# A minibinder against a Paenibacillaceae DNA primase

## The starting design

The target was a DNA primase from Paenibacillaceae, possibly a single domain of the enzyme.

Target sequence: MSIYIVVEGKNDRIKLRRLLSSEITILCTFGTLNAVKLECLRDRIHDDEVFLFMDNDSSGKKIRGVLRDAFPDAQHLYTRRGYAGVEGTPDEYLIAQLEKAALDEFIIY

Starting design: GLSRIEIIKLKGENLSGRAAKSGEPEEYMNLFADILVEAAELEESDDTDDLIMELLNMMFKFYPDEKVEEIVRRAKEKLARLRRSR

The predicted pose of the binder on its target:
Amino acid sequence: MSIYIVVEGKNDRIKLRRLLSSEITILCTFGTLNAVKLECLRDRIHDDEVFLFMDNDSSGKKIRGVLRDAFPDAQHLYTRRGYAGVEGTPDEYLIAQLEKAALDEFIIY
Amino acid sequence: GLSRIEIIKLKGENLSGRAAKSGEPEEYMNLFADILVEAAELEESDDTDDLIMELLNMMFKFYPDEKVEEIVRRAKEKLARLRRSR
Repeated sequence: MSIYIVVEGKNDRIKLRRLLSSEITILCTFGTLNAVKLECLRDRIHDDEVFLFMDNDSSGKKIRGVLRDAFPDAQHLYTRRGYAGVEGTPDEYLIAQLEKAALDEFIIY
Repeated sequence: GLSRIEIIKLKGENLSGRAAKSGEPEEYMNLFADILVEAAELEESDDTDDLIMELLNMMFKFYPDEKVEEIVRRAKEKLARLRRSR
């Protein structure tokens, strides 16, 4: 079984990669999700465990909504309003969110 | 030397430019499917996952959704045939 985290872009992945073991696969959406890109994500993830870590802004909320419909069992991780997305969130806050999602065994302290 | 990923990305960019100027853009759909097969044959990695999304984004710039769906279907079919012949 594999574990996936879905983020919006490469800078978000770079931020999280510093905090997480390589056992976690981090996938980027690179903008708007349509049916084709969503199907490609489904093919990549299958029935494995997925966490949705979108920015807390209008764009991220739209993408999260599409992903929630496609992955109804996915767990959701959030940034705080006032931080500049996942990329701009302090490590301590990201670690706390990852711990709340029960991903603590994969965190690099 | 360019990496395999960089070569495939350049193929996609060149093909996109040609298709955008064509009066018959549907003639390019099998060529895009071939490029997706090349990308899908690469070892799984962050860069390979990114490449697939980037190629799809290129296609959405000038193909309607149903045509991109057809390209992906052709790529999956080509990939399945390729894997059976090994």

The 86-residue binder met the target mainly through helix 3. Near the start of that helix, the acidic D46, D49 and D50 paired with the target's R13 and R44. Further along, M53, L56 and F60 covered a patch including the target's F30, V36, K37 and L41, while helix 4 added contacts around V36.

All structures, and all verdicts on binding, came from computation rather than measurement. Each candidate was built from and compared with the reference, the best design up to that point.

## E69→F

The binder's E69, in helix 4, rested against the target's V36. The swap to phenylalanine amounted to a predicted downgrade in binding and was dropped. The ring touched the same valine and found no new partner, so the contacts left the decline unexplained.

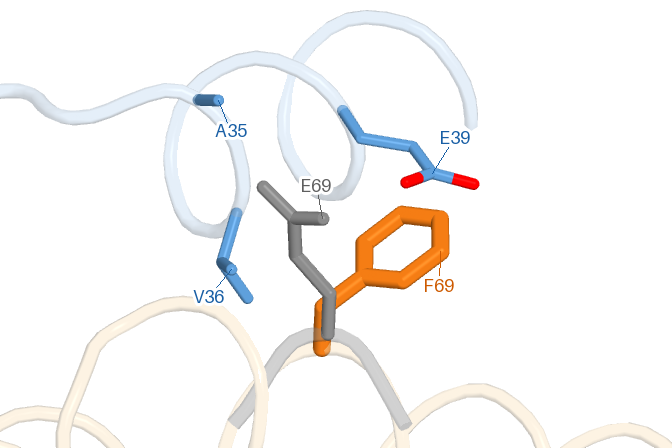
E69→F near the target's A35, V36 and E39, with the old side chain gray, the new one orange and target residues blue. In every panel, a dashed line is a polar contact in that particular model; a bond that most other predictions lack is treated as absent in the text.

## D49→W, D50→V and F60→H

In helix 3, D49 and D50 formed salt bridges with the target's R44 and R13, respectively, and F60 lay against its N34, V36 and K37. This variant's modelled affinity was lower than the reference's.

W49 spread over the target's L27, C28, C40, L41 and R44, and H60 hydrogen-bonded to N34. Both aspartate salt bridges were gone, however, and the added contacts perhaps could not repay that loss.

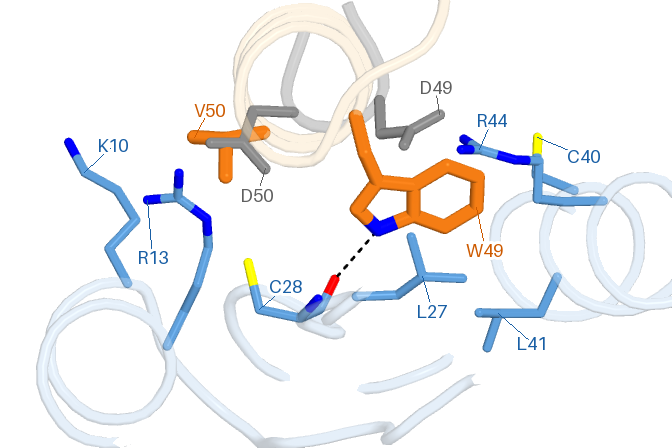
D49→W and D50→V among the target's K10, R13, L27, C28, C40, L41 and R44.

## D49→N, D50→E and D65→E

The same two arginine-binding aspartates changed along with D65, which sat in helix 4 and only grazed the target's N34 and V36. Together the swaps were predicted to hurt binding.

E50 paired with both K10 and R13 of the target, and E65 hydrogen-bonded to the A35 backbone. The neutral N49 reached the target's C28 backbone but gave up R44, while the binder's D46 lost its bridge to R13. Those broken ion pairs may have outweighed the gains.

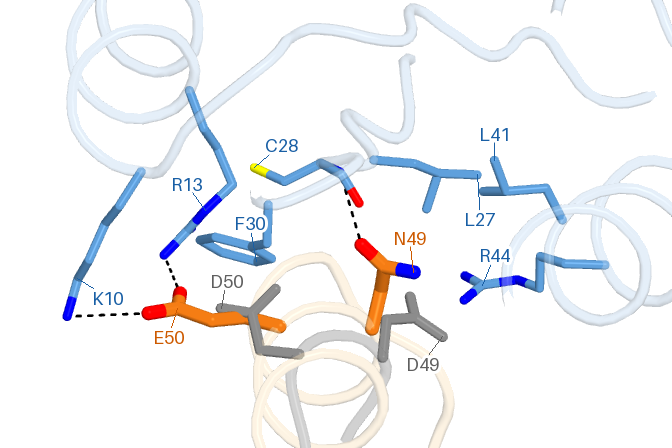
D50→E and D49→N with the target's K10, R13, L27, C28, F30, L41 and R44.

## D46→E

D46, early in helix 3, leaned on the target's R13 and formed a salt bridge with it. In silico, the glutamate variant's affinity improved greatly, and it became the reference.

E46 kept R13, added a salt bridge to the target's R17, and both touched I26 and hydrogen-bonded to its backbone. One extra methylene probably let the same negative charge serve both arginines while the residue also engaged the strand.

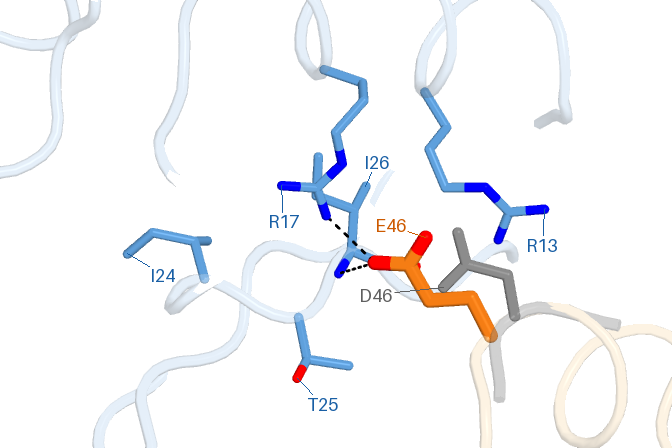
D46→E beside the target's R13, R17, I24, T25 and I26.

## D50→R, L56→M and F60→N

Along helix 3, D50 paired with the target's R13 and touched K10 and F30, L56 covered V36 and K37, and F60 met N34, V36 and K37. The combination was a large downgrade in predicted binding.

The variant could not be placed reliably on the target, so its contacts were unknown. Repulsion between the new arginine and the target's K10 and R13 was a plausible cause, though not an isolated one.

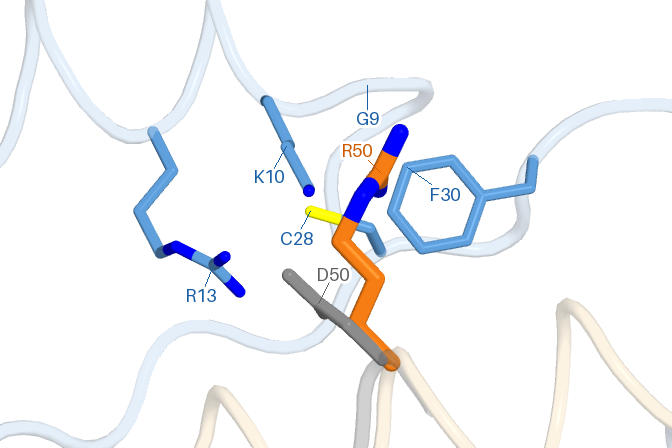
D50→R, laid onto the earlier design's pose, with the target's G9, K10, R13, C28 and F30.

## V68→A

V68, in helix 4, sat against the target's V36. With alanine there, modelled affinity was about the same, and the reference stayed. The smaller side chain scarcely reached V36, suggesting that this contact contributed little.

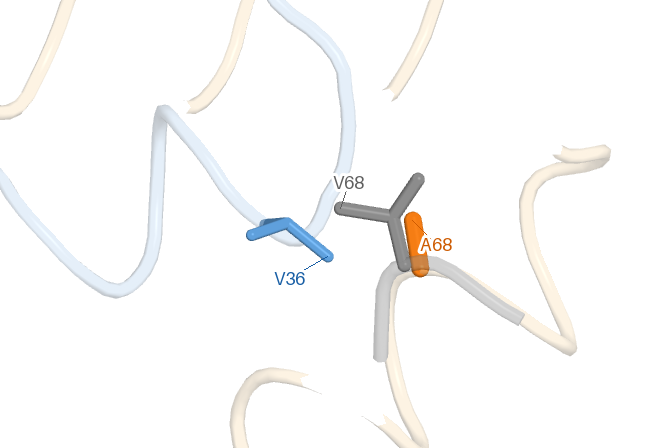
V68→A opposite the target's V36.

## M53→W, N57→I and D65→L

In mid-helix 3, M53 nestled among the target's F30, K37 and L41, and N57 hydrogen-bonded to K37 and the F30 backbone. D65 brushed the target's N34. These swaps were predicted to hurt binding badly.

W53 extended its contacts to the target's T29 and C40, and L65 settled against N34 and V36, but I57 held no lasting contact. An isoleucine side chain cannot form asparagine's hydrogen bonds, and the bulky tryptophan may also have disturbed the fit.

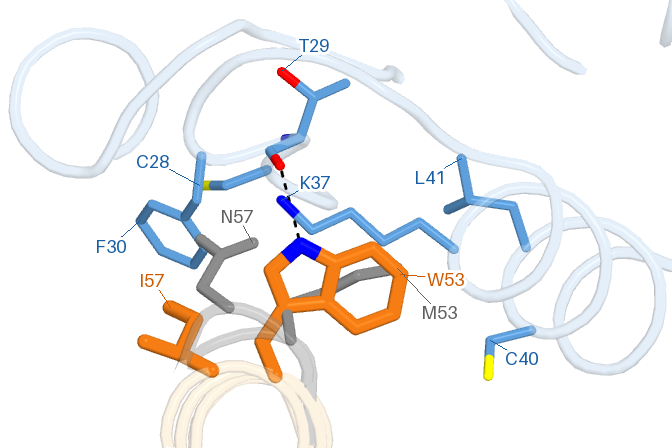
M53→W and N57→I with the target's C28, T29, F30, K37, C40 and L41.

## G1→M

The binder's N-terminal glycine had no stable contact with the target. The methionine variant's computed affinity was on par with the reference's, and the swap was not kept. M1 also stayed clear of the interface, which probably explained its lack of effect.

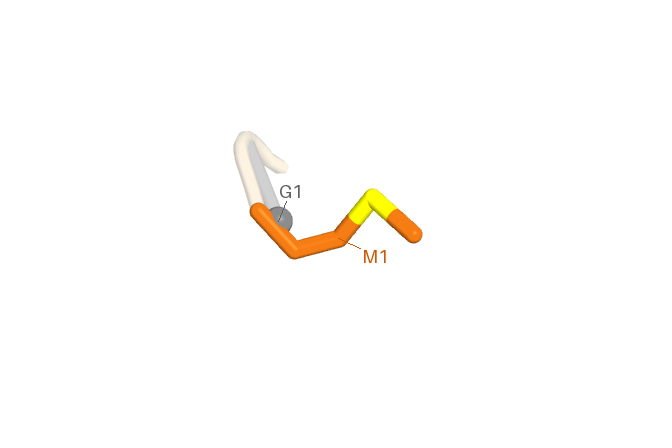
G1→M, with no target residue close enough to be drawn.

## D50→Y, M53→I and L56→M

D50 supplied a salt bridge to the target's R13, while M53 and L56 together covered its F30, V36, K37 and L41. This set was a severe downgrade in predicted binding.

Y50 still touched the target's K10 and F30 but could not form an ion pair. I53 retained only F30, and M56 met only C40. The binder's E44 and E54 also lost bridges to the target's R44 and K10, so packing and charge pairing seemed to erode together.

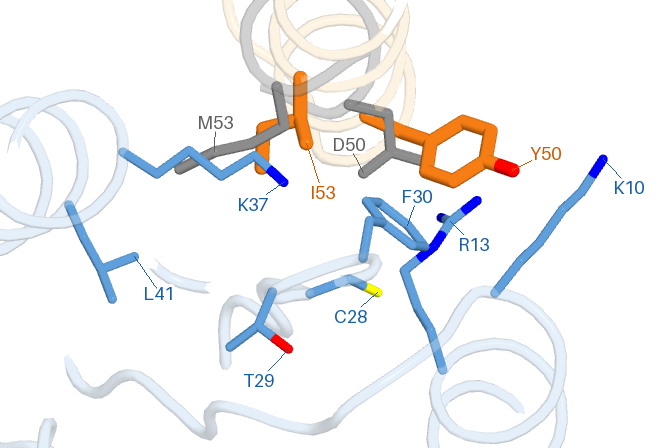
M53→I and D50→Y with the target's K10, R13, C28, T29, F30, K37 and L41.

## E44→K, E46→D and F60→M

The binder's E44, in the loop before helix 3, paired with the target's R44. E46 engaged the target's R13, R17 and I26, and F60 its N34, V36 and K37. Modelled affinity for this variant fell below the reference's.

K44, now sharing the arginine's charge, hardly met it. D46 bridged both R13 and R17 but lost I26, and M60 lost V36. The charge reversal and the undoing of a favorable swap probably both contributed.

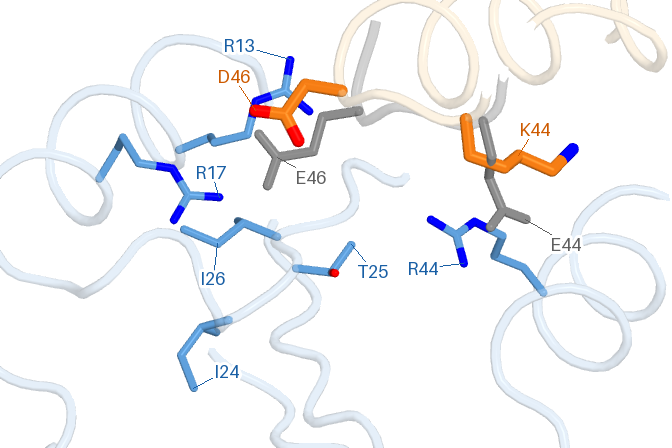
E46→D and E44→K with the target's R13, R17, I24, T25, I26 and R44.

## E46→P

E46 held the target's R13 and R17 through salt bridges and its I26 backbone through a hydrogen bond. Proline was predicted to weaken binding sharply. It made only a glancing contact with R13, and having neither charge nor reach, it apparently could replace none of those interactions.

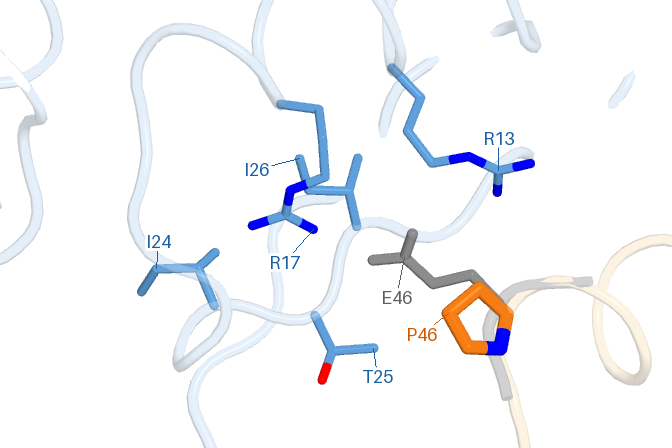
E46→P beside the target's R13, R17, I24, T25 and I26.

## V37→A, F60→N and D65→V

The binder's V37, in helix 2, made no persistent target contact. F60 lay on the target's N34, V36 and K37, and D65 skimmed N34. In silico, affinity improved, and this candidate became the reference, carrying all three swaps along with E46.

A37 remained off the interface. N60 hydrogen-bonded to the target's N34, V65 lay against N34 and V36, and the binder's L56 shifted from V36 to C40. Polar pairing at 60 and nonpolar cover at 65 may have complemented each other. No swap could be credited alone, since N60 and a similarly placed leucine at 65 had each appeared in a much poorer candidate.

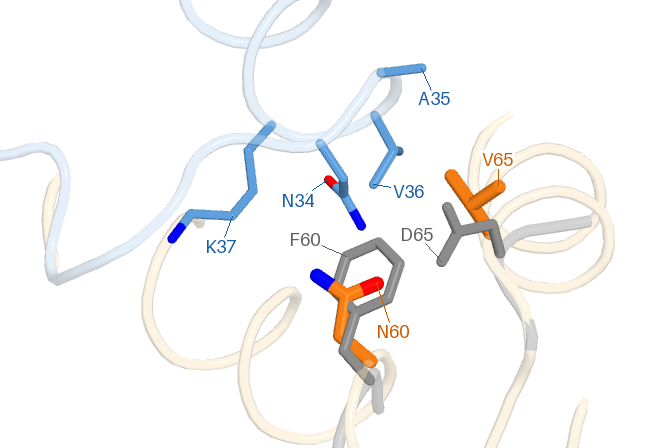
F60→N and D65→V with the target's N34, A35, V36 and K37.

## S45→M

S45 lay in the loop between E44 and E46, without a steady partner on the target. Methionine there was a predicted downgrade in binding.

M45 found no partner either, but its neighbors lost salt bridges, E44 to the target's R44 and E46 to R13. The swap may have acted indirectly by altering the entry into helix 3.

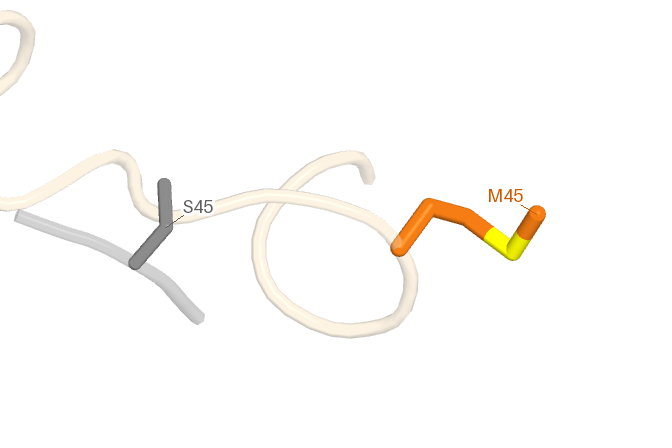
S45→M, with the old binder laid onto the new pose and no target residue close enough to be drawn.

## D50→P, E54→D and L56→H

In helix 3, D50 and E54 paired with the target's R13 and K10, respectively, and both touched F30. L56 rested on the target's K37 and C40. This variant's modelled affinity was far below the reference's.

No dependable binding pose emerged. Proline removed a charge and could have distorted the helix, although the shorter acid at 54 and the more polar histidine at 56 might have shared the blame.

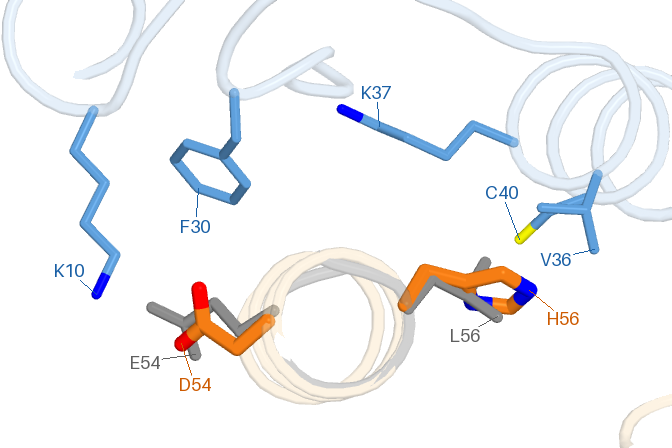
L56→H and E54→D, laid onto the earlier design's pose, with the target's K10, F30, V36, K37 and C40.

## E46→Y

E46 still linked the target's R13, R17 and I26 backbone. Tyrosine in its place was predicted to hurt binding.

Y46 touched R13 and I26 and hydrogen-bonded to R17 and the I26 backbone, but formed no salt bridges. The binder's E54 also lost the target's K10 and F30. Reach without negative charge was apparently insufficient.

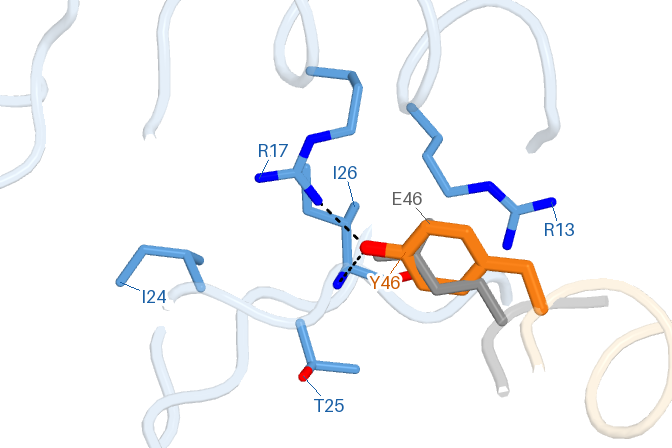
E46→Y beside the target's R13, R17, I24, T25 and I26.

## M53→Q

M53 sat among the target's F30, K37, C40 and L41. With glutamine, computed affinity declined relative to the reference.

Q53 kept F30 and K37 and added a hydrogen bond to the K37 backbone, but lost C40 and L41. An amide probably suited this largely nonpolar patch less well than methionine's flexible thioether.

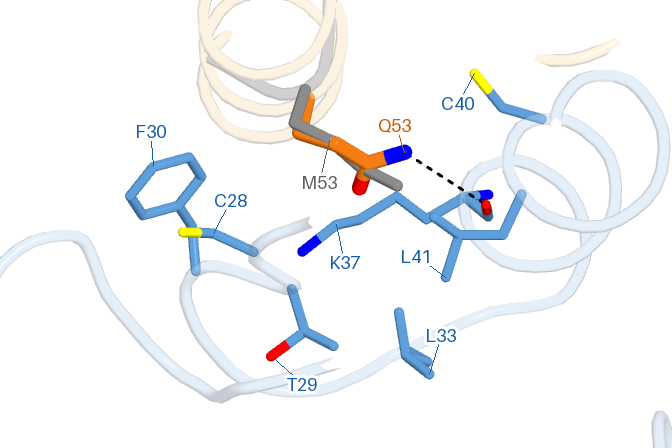
M53→Q with the target's C28, T29, F30, L33, K37, C40 and L41.

## The resulting design

The best design carried V37→A, D46→E, F60→N and D65→V. Its interface was modelled with confidence, and its predicted binding was far better than that of the start.

Final sequence: GLSRIEIIKLKGENLSGRAAKSGEPEEYMNLFADILAEAAELEESEDTDDLIMELLNMMNKFYPVEKVEEIVRRAKEKLARLRRSR

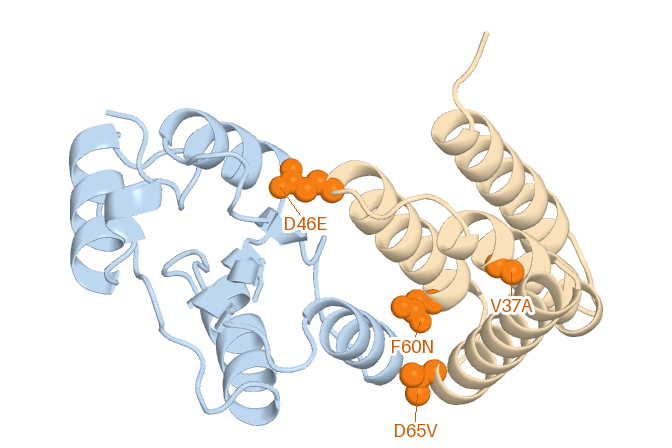
The final complex, with the target pale blue, the binder pale orange and side chains that differ from the start as orange spheres.

## What this target wants

The predictions favored acidic side chains facing the target's K10, R13, R17 and R44. The clearest case was binder position 46, where glutamate outperformed aspartate, tyrosine and proline, apparently by combining charge with reach. E44, D49, D50 and E54 completed this acidic face, although they were changed only in combinations.

In the middle of the interface, the models favored methionine at 53, with L56 beside it and N57 hydrogen-bonding to the target's K37 and F30 backbone. Near the target's N34 and V36, they favored asparagine at 60 and valine at 65, as a set with A37. Positions 1 and 68 tolerated the swaps tried.

The predictions argued against neutralizing or reversing the acidic face, placing proline in helix 3, or making position 53 polar. They also disfavored phenylalanine at 69 and methionine at 45, where even a residue that did not touch the target appeared to unsettle the salt bridges beside it.